Editing a minibinder against a response regulatory domain

The target is a response regulatory domain-containing protein from Acidimicrobiales.

Target sequence: MTDILLATDSDALADEVEAAVAGAHLLHRVRAGVDVVPAIMQVDPGLVLLDLQIGNMGGIAACLAVRQREEMGDIEPRPVALLLDREVDTFLANEARADTHLVKPLNAFQILRAVESLVTQEPSSA

Starting minibinder: QKLKEEIIKLEKRIKRYLKNMLDFFSKIGIYFLREFLREFSHPGFGGSEYDLELRDYTRDAYRNMKDWYRYVMKEIKSNLKRIKRLLRKL

The predicted pose of the binder on its target:
């Protein structure tokens, strides 16, 4: 059970993510990229999902902002996944230091699998 | 003393923002050059579908570069205002 922050201004994408994680995780949504870092500070999510296409600061720029604020010590590190439109977008996602990515179109199975992989990873134990 | 140490910390934050922004722009510029050269390497391939995908990618990359620049400048201005306030206390 983890708080998930989703950044998208696409209601269709938000509905797909909600349907995929309903009952297992709490989904919080922002509709603008500029709101991502403030929402992280308010909610302290265990996972952040960023739509590349989100307006008012694009998803790559939002990912860069998250990683910058982590580096400065302003927020704790956390998993970030980018939701991309094209395979060629992978280079941008990697340079922005996303932990993983998904390429649209997505379905609930792809979303749930990625979410569970990121939120259920355990530290290596002795 | 403490005020001078805080000013130094804020200056280091500004330098980190600038360095990270410039590093990102550098890598994106190299990527665009590489993709441009790859298009020349495909004689007869790279029809309208490939060209459209590259255009959409370029547009999204450019938009995000502008957004990142604006974010970094806003954060730098905020830190500069803090530095100015601290300097008035010296």
């Amino acid at each position: 059970m983890t708080d998930i922050l989703l950044a998208t201004d696409s209601d269709a994408l938000a509905d797909e993510v909600e349907a995929a994680v309903a009952g297992a995780h709490l989904l919080h949504r922002v509709r603008a990229g500029v709101d991502v870092v403030p929402a992280i500070m308010q909610v302290d999510p265990g996972l952040v999902l960023l739509d590349l296409q989100i307006g008012n600061m694009g998803g790559i720029a939002a990912c860069l902002a998250v990683r910058q604020r982590e580096e400065m010590g302003d927020i704790e590190p956390r998993p970030v996944a980018l939701l991309l439109d094209r395979e060629v977008d992978t280079f941008l996602a990697n340079e922005a230091r996303a932990d993983t990515h998904l390429v649209k179109p997505l379905n609930a199975f792809q979303i749930l699998r990625a979410v569970e992989s990121l939120v259920t990873q355990e530290p290596s134990s002795a | 003393q403490k005020l001078k140490e805080e000013i130094i910390k804020l200056e280091k934050r500004i330098k980190r923002y600038l360095k990270n922004m410039l590093d990102f722009f550098s890598k994106i510029g190299i990527y665009f050059l590489r993709e441009f050269l790859r298009e020349f390497s495909h004689p007869g391939f790279g029809g309208s579908e490939y060209d459209l995908e590259l255009r959409d990618y370029t547009r999204d990359a450019y938009r995000n570069m502008k957004d990142w620049y604006r974010y970094v400048m806003k954060e730098i201005k905020s830190n500069l205002k803090r530095i100015k306030r601290l300097l008035r206390k010296l």

Every structure and outcome here is computed rather than measured, by predicting the complex and scoring its interface.

Round 1 makes the binder edits F24Y+Y71D, and predicted binding is far weaker. On the first helix, Y24 keeps the phenylalanine's contact with target L64 but loses target E95. On the second, D71 still touches target M57 but gives up the tyrosine's contact with target A65 and hydrogen bond to target R69. Aspartate may be too short to replace the ring, though either edit could be responsible.

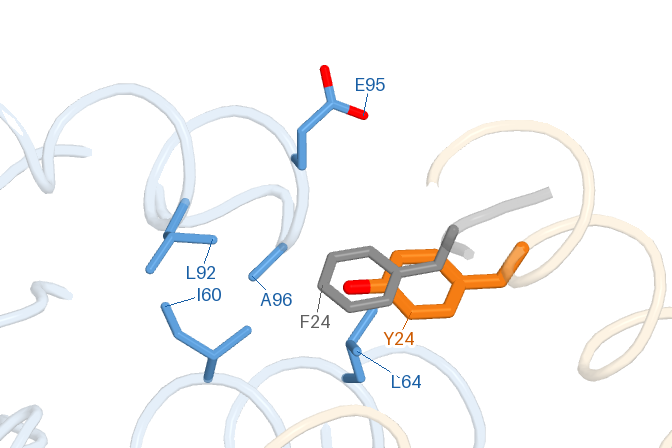
F24Y near target L64 and E95, with the old side chain gray, the new one orange and target residues blue. Dashes in these pictures mark polar contacts in a single prediction; some don't hold up in repeat predictions, and the text doesn't count them.

Round 2 tries D56L on the second helix, and predicted binding is essentially unchanged. Leucine rests against target R86 just as aspartate does, suggesting that the negative charge adds little here. The starting design remains the best design so far.

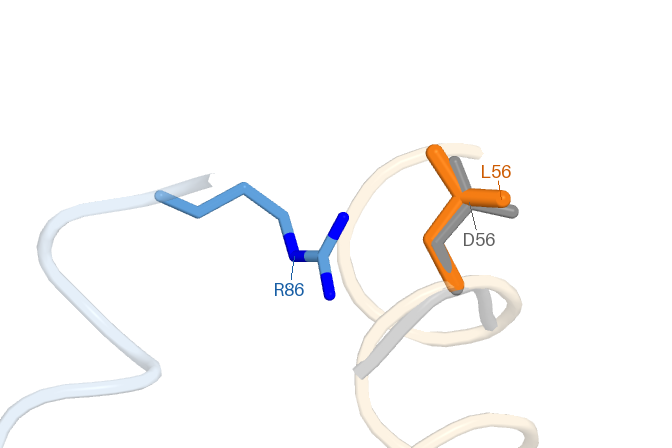
D56L beside target R86.

In round 3, N20I+D67T is far inferior by the score. Before the edits, binder N20 hydrogen-bonds to target Q68 and E71, while binder D67 touches target M57 and hydrogen-bonds to the backbone of target G58. The edited binder cannot be placed reliably, so its contacts are unknown. Isoleucine's side chain cannot hydrogen-bond and threonine lacks aspartate's carboxylate, so either change might be costly.

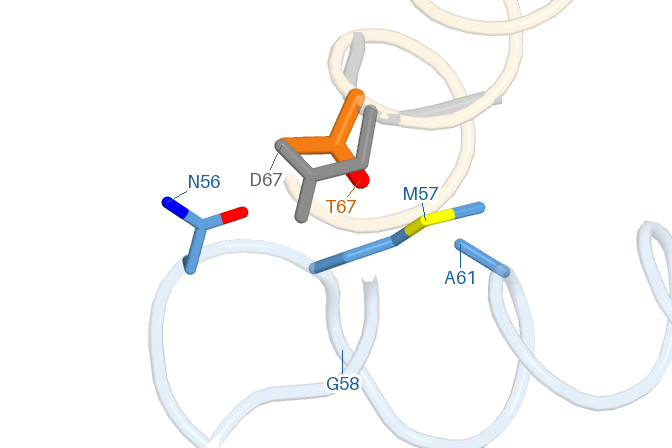
D67T with target N56, M57, G58 and A61.

Round 4 brings R13F+K27Q to the first helix, and predicted binding is much weaker. F13 still touches target M72 and Q27 still touches target E95, but the original salt bridges to target D74 and E95 are gone. Hydrogen bonds from binder N20 to target Q68 and binder D60 to target Q53 also disappear. This acidic stretch seems to favor positive partners, although the two edits cannot be separated.

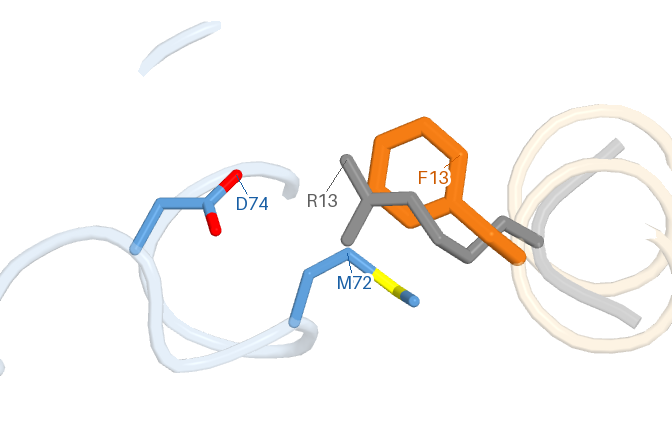
R13F next to target M72 and D74.

With W68F+Y71F in round 5, predicted binding is stronger. On the second helix, F68 keeps the tryptophan's contacts with target L64 and Q68 and trades target A65 for A61. F71 loses the hydrogen bond to target R69 but lies against target M57, A65, Q68 and R69. Two plain phenyl rings may fit this largely helical surface more comfortably. Both edits are carried forward in the best design so far.

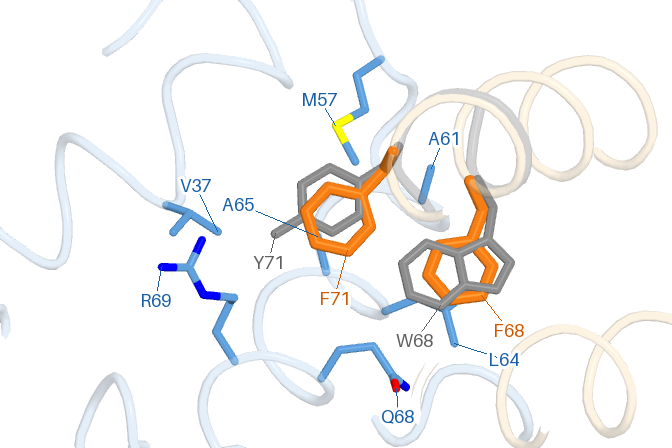
W68F and Y71F among target M57, A61, L64, A65, Q68 and R69.

Round 6 adds N20D+E53I, which is inferior by the score. D20 keeps the hydrogen bond to target Q68 but loses the one to target E71, now a neighbor of like charge. On the second helix, E53 touches target R86 and V88, whereas I53 finds no consistent partner. Both repulsion and lost contact are plausible causes.

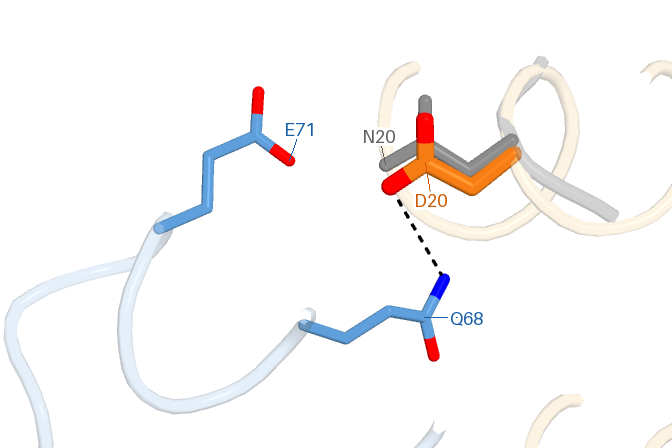
N20D beside target Q68 and E71.

Round 7 tests F24R+F68V, and predicted binding is far weaker. R24 leaves target L64 and hydrogen-bonds to the backbone of target E95, bringing its positive charge near target R97. V68 touches target I60 and A61 but no longer reaches L64 or Q68. Binder R16 and N20 lose polar links too. Taking both rings off target L64 probably sacrifices useful hydrophobic contact.

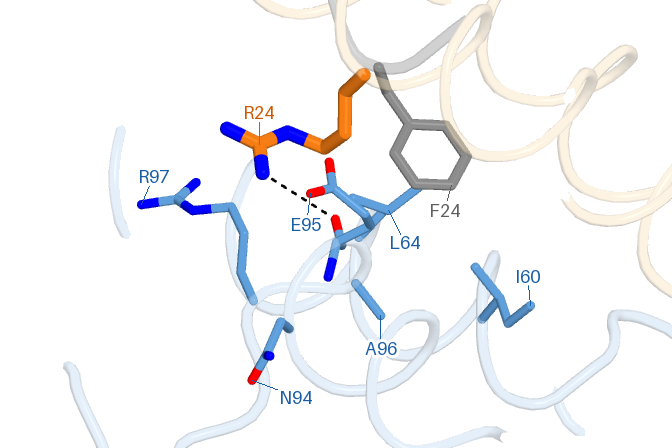
F24R with target L64, E95 and R97.

In round 8, D67L+F71V is far inferior by the score. The prediction gives no trustworthy arrangement of the complex, so there are no new contacts to explain it. Chemically, leucine cannot replace aspartate's hydrogen bond to the backbone of target G58, and valine offers less surface than the ring that spans target M57 to R69.

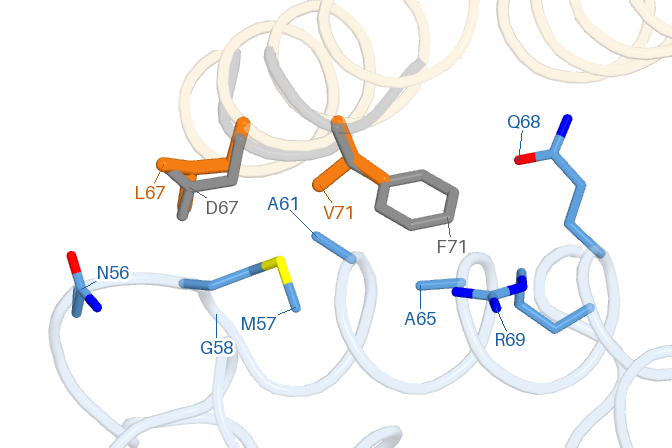
D67L and F71V near target M57, G58, A65 and R69.

Round 9 makes N64M on the second helix, and predicted binding holds about level. Asparagine hydrogen-bonds to the backbone of target G59, I60 and A61, while methionine instead leans on target I60, A61 and L92. Hydrophobic contact may compensate for the lost bonds. The edit is not kept.

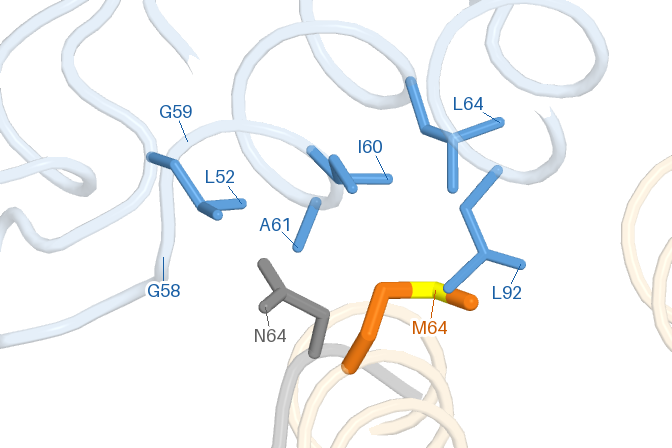
N64M among target G59, I60, A61 and L92.

Round 10 tries D67Y, and predicted binding is much weaker. Tyrosine still touches target M57, but the hydrogen bond to the backbone of target G58 is lost, as are binder E53's contacts and binder D60's bond to target Q53. Here the cost traces to a single position, suggesting that this target loop favors a compact carboxylate that can accept a backbone hydrogen bond.

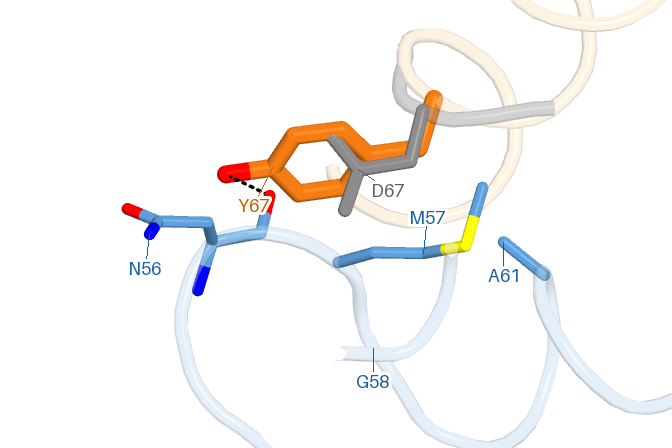
D67Y beside target N56, M57, G58 and A61.

F68A, in round 11, is inferior by the score. The phenyl ring sits against target A61, L64 and Q68, whereas alanine only grazes the first two. Binder F24 picks up target I60 and A96, but binder N64 loses its bond to target G59. A methyl group is probably too small to fill the space.

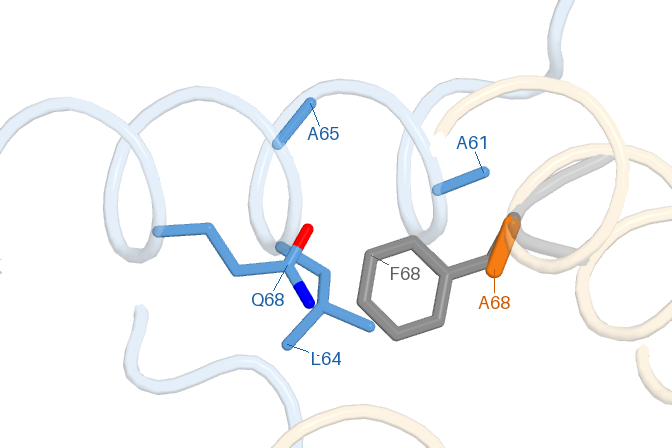
F68A with target A61, L64, A65 and Q68.

Round 12 introduces Y57S on the second helix, and predicted binding is stronger. Tyrosine lies across target V88, D89 and L92, while serine hydrogen-bonds to target D89. Meanwhile binder F32 reaches target L92 and binder Y50 reaches target V88. The small hydroxyl side chain may satisfy the aspartate while leaving room for other rings to cover the hydrophobic residues. Y57S joins the best design so far.

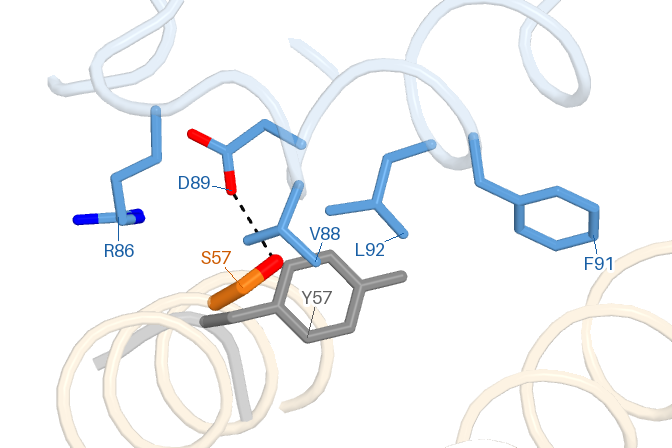
Y57S near target V88, D89 and L92.

With Y31S+S57L in round 13, predicted binding is weaker. On the first helix, S31 touches target F91 as the tyrosine does. L57 meets target D89 without serine's hydrogen bond, and binder F32 loses target L92. The salt bridges of binder R16 and K27 also go. Leucine is plausibly a poor partner for the carboxylate, though Y31S may share the blame.

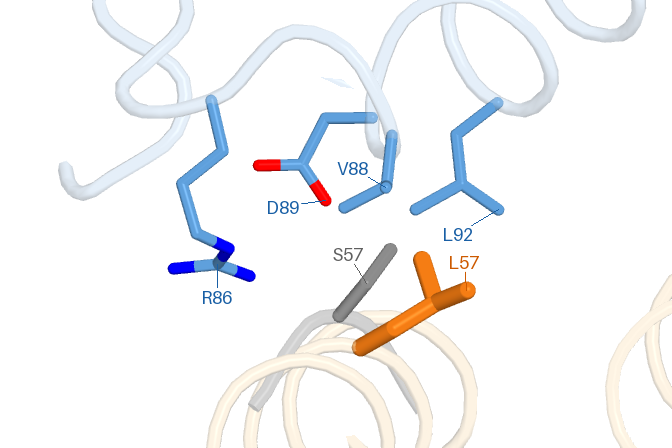
S57L with target R86, V88, D89 and L92.

Round 14 pairs Y31H+S78R, and the result is comparable by the score. Histidine preserves the contact with target F91. On the second helix, S78 has no regular target partner, and R78 brings a like charge near target R69 with no evident net cost. Neither edit is kept.

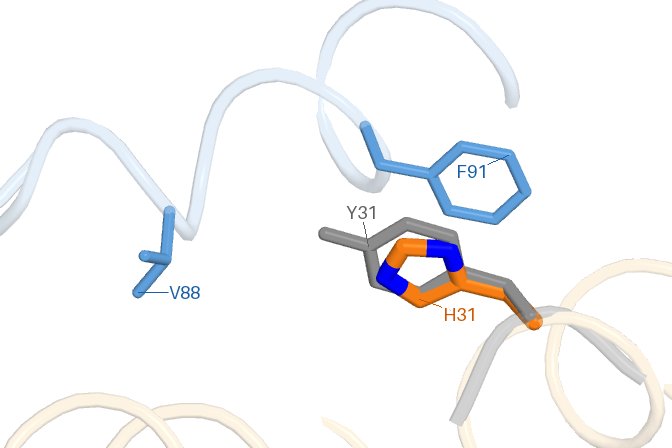
Y31H beside target V88 and F91.

In round 15, R16L+F71Y leaves predicted binding about the same. On the first helix, L16 still touches target E71 and M72 but loses the salt bridge to E71, and binder N20 loses its hydrogen bonds. Binder Y71 restores the hydrogen bond to target R69. Gains and losses may cancel, and the best design so far stands.

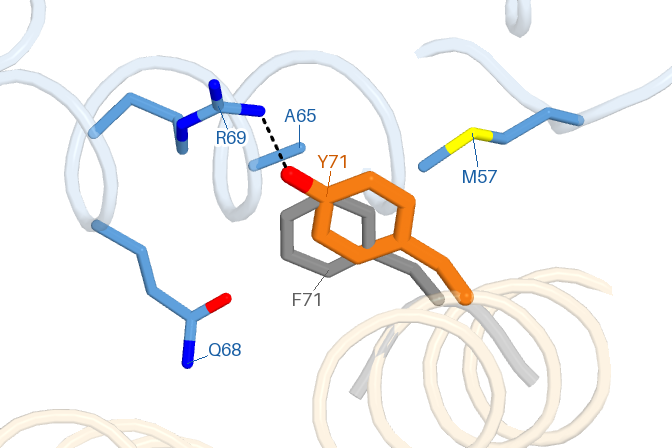
F71Y among target M57, A65, Q68 and R69.

Round 16 makes K27R, with no real change in predicted binding. Arginine forms a salt bridge to target E95 just as lysine does, so either positive side chain appears to serve. Lysine stays.

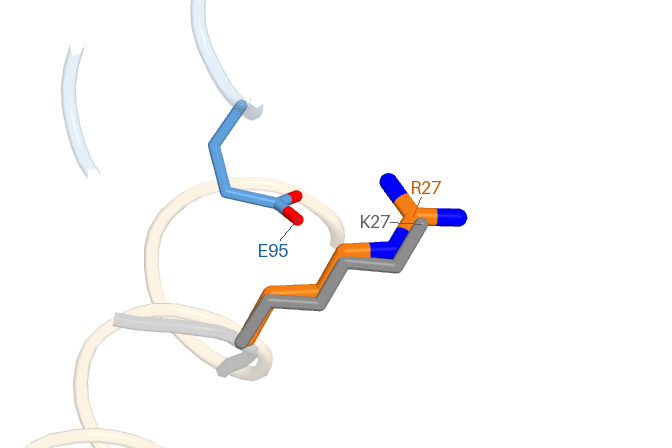
K27R next to target E95.

Round 17 tests Y31H alone, and it is roughly equal by the score. Histidine takes over tyrosine's contact with target F91, suggesting that a smaller ring suffices. The edit is not adopted.

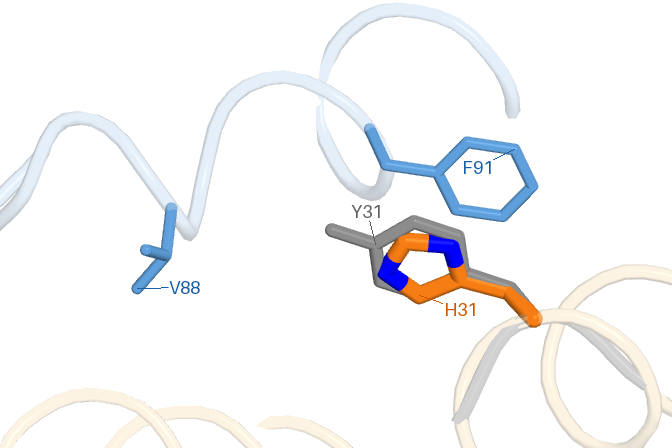
Y31H with target V88 and F91.

The best design overall carries Y57S+W68F+Y71F. Its predicted binding is stronger than the starting design's, and its interface is modelled with confidence.

Final sequence: QKLKEEIIKLEKRIKRYLKNMLDFFSKIGIYFLREFLREFSHPGFGGSEYDLELRDSTRDAYRNMKDFYRFVMKEIKSNLKRIKRLLRKL

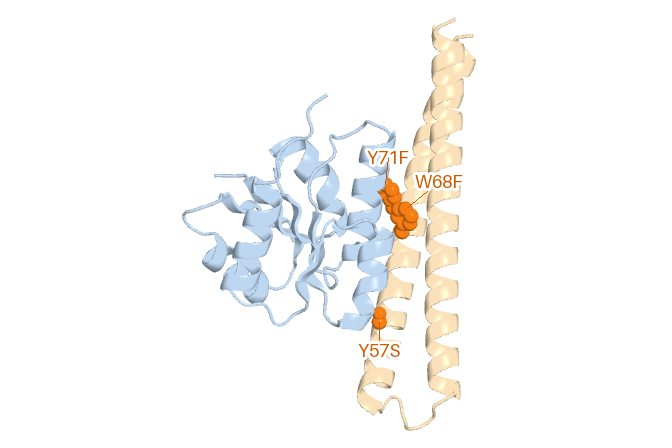
The final complex, with the target pale blue, the binder pale orange and the side chains from Y57S, W68F and Y71F as orange spheres.

Against this target, the predictions favor aromatic contact framed by specific polar bonds. Binder F24, F68 and F71 cover the surface around target M57, A61, L64 and A65, while binder I28, Y31, F32 and Y50 cover target V88, F91 and L92. Phenylalanines at binder positions 68 and 71 are favored as a pair, though tyrosine at 71 also appears workable. The preferred polar residues on the binder are aspartate at 67 for the backbone of target G58, serine at 57 for target D89 and, less certainly, asparagine at 20 for target Q68 and E71. Positive side chains at binder 13 and 27 complement target D74 and E95, although they were only removed together.

The predictions leave some freedom, accepting leucine at binder position 56, methionine at 64, histidine at 31 and arginine at 27. They argue most directly against replacing binder D67 with a bulky ring or shrinking binder F68 to alanine. On the less certain evidence of paired edits, they also discourage short side chains at binder 71, leucine at 57, polar replacements at 24, and an acid at 20 facing target E71.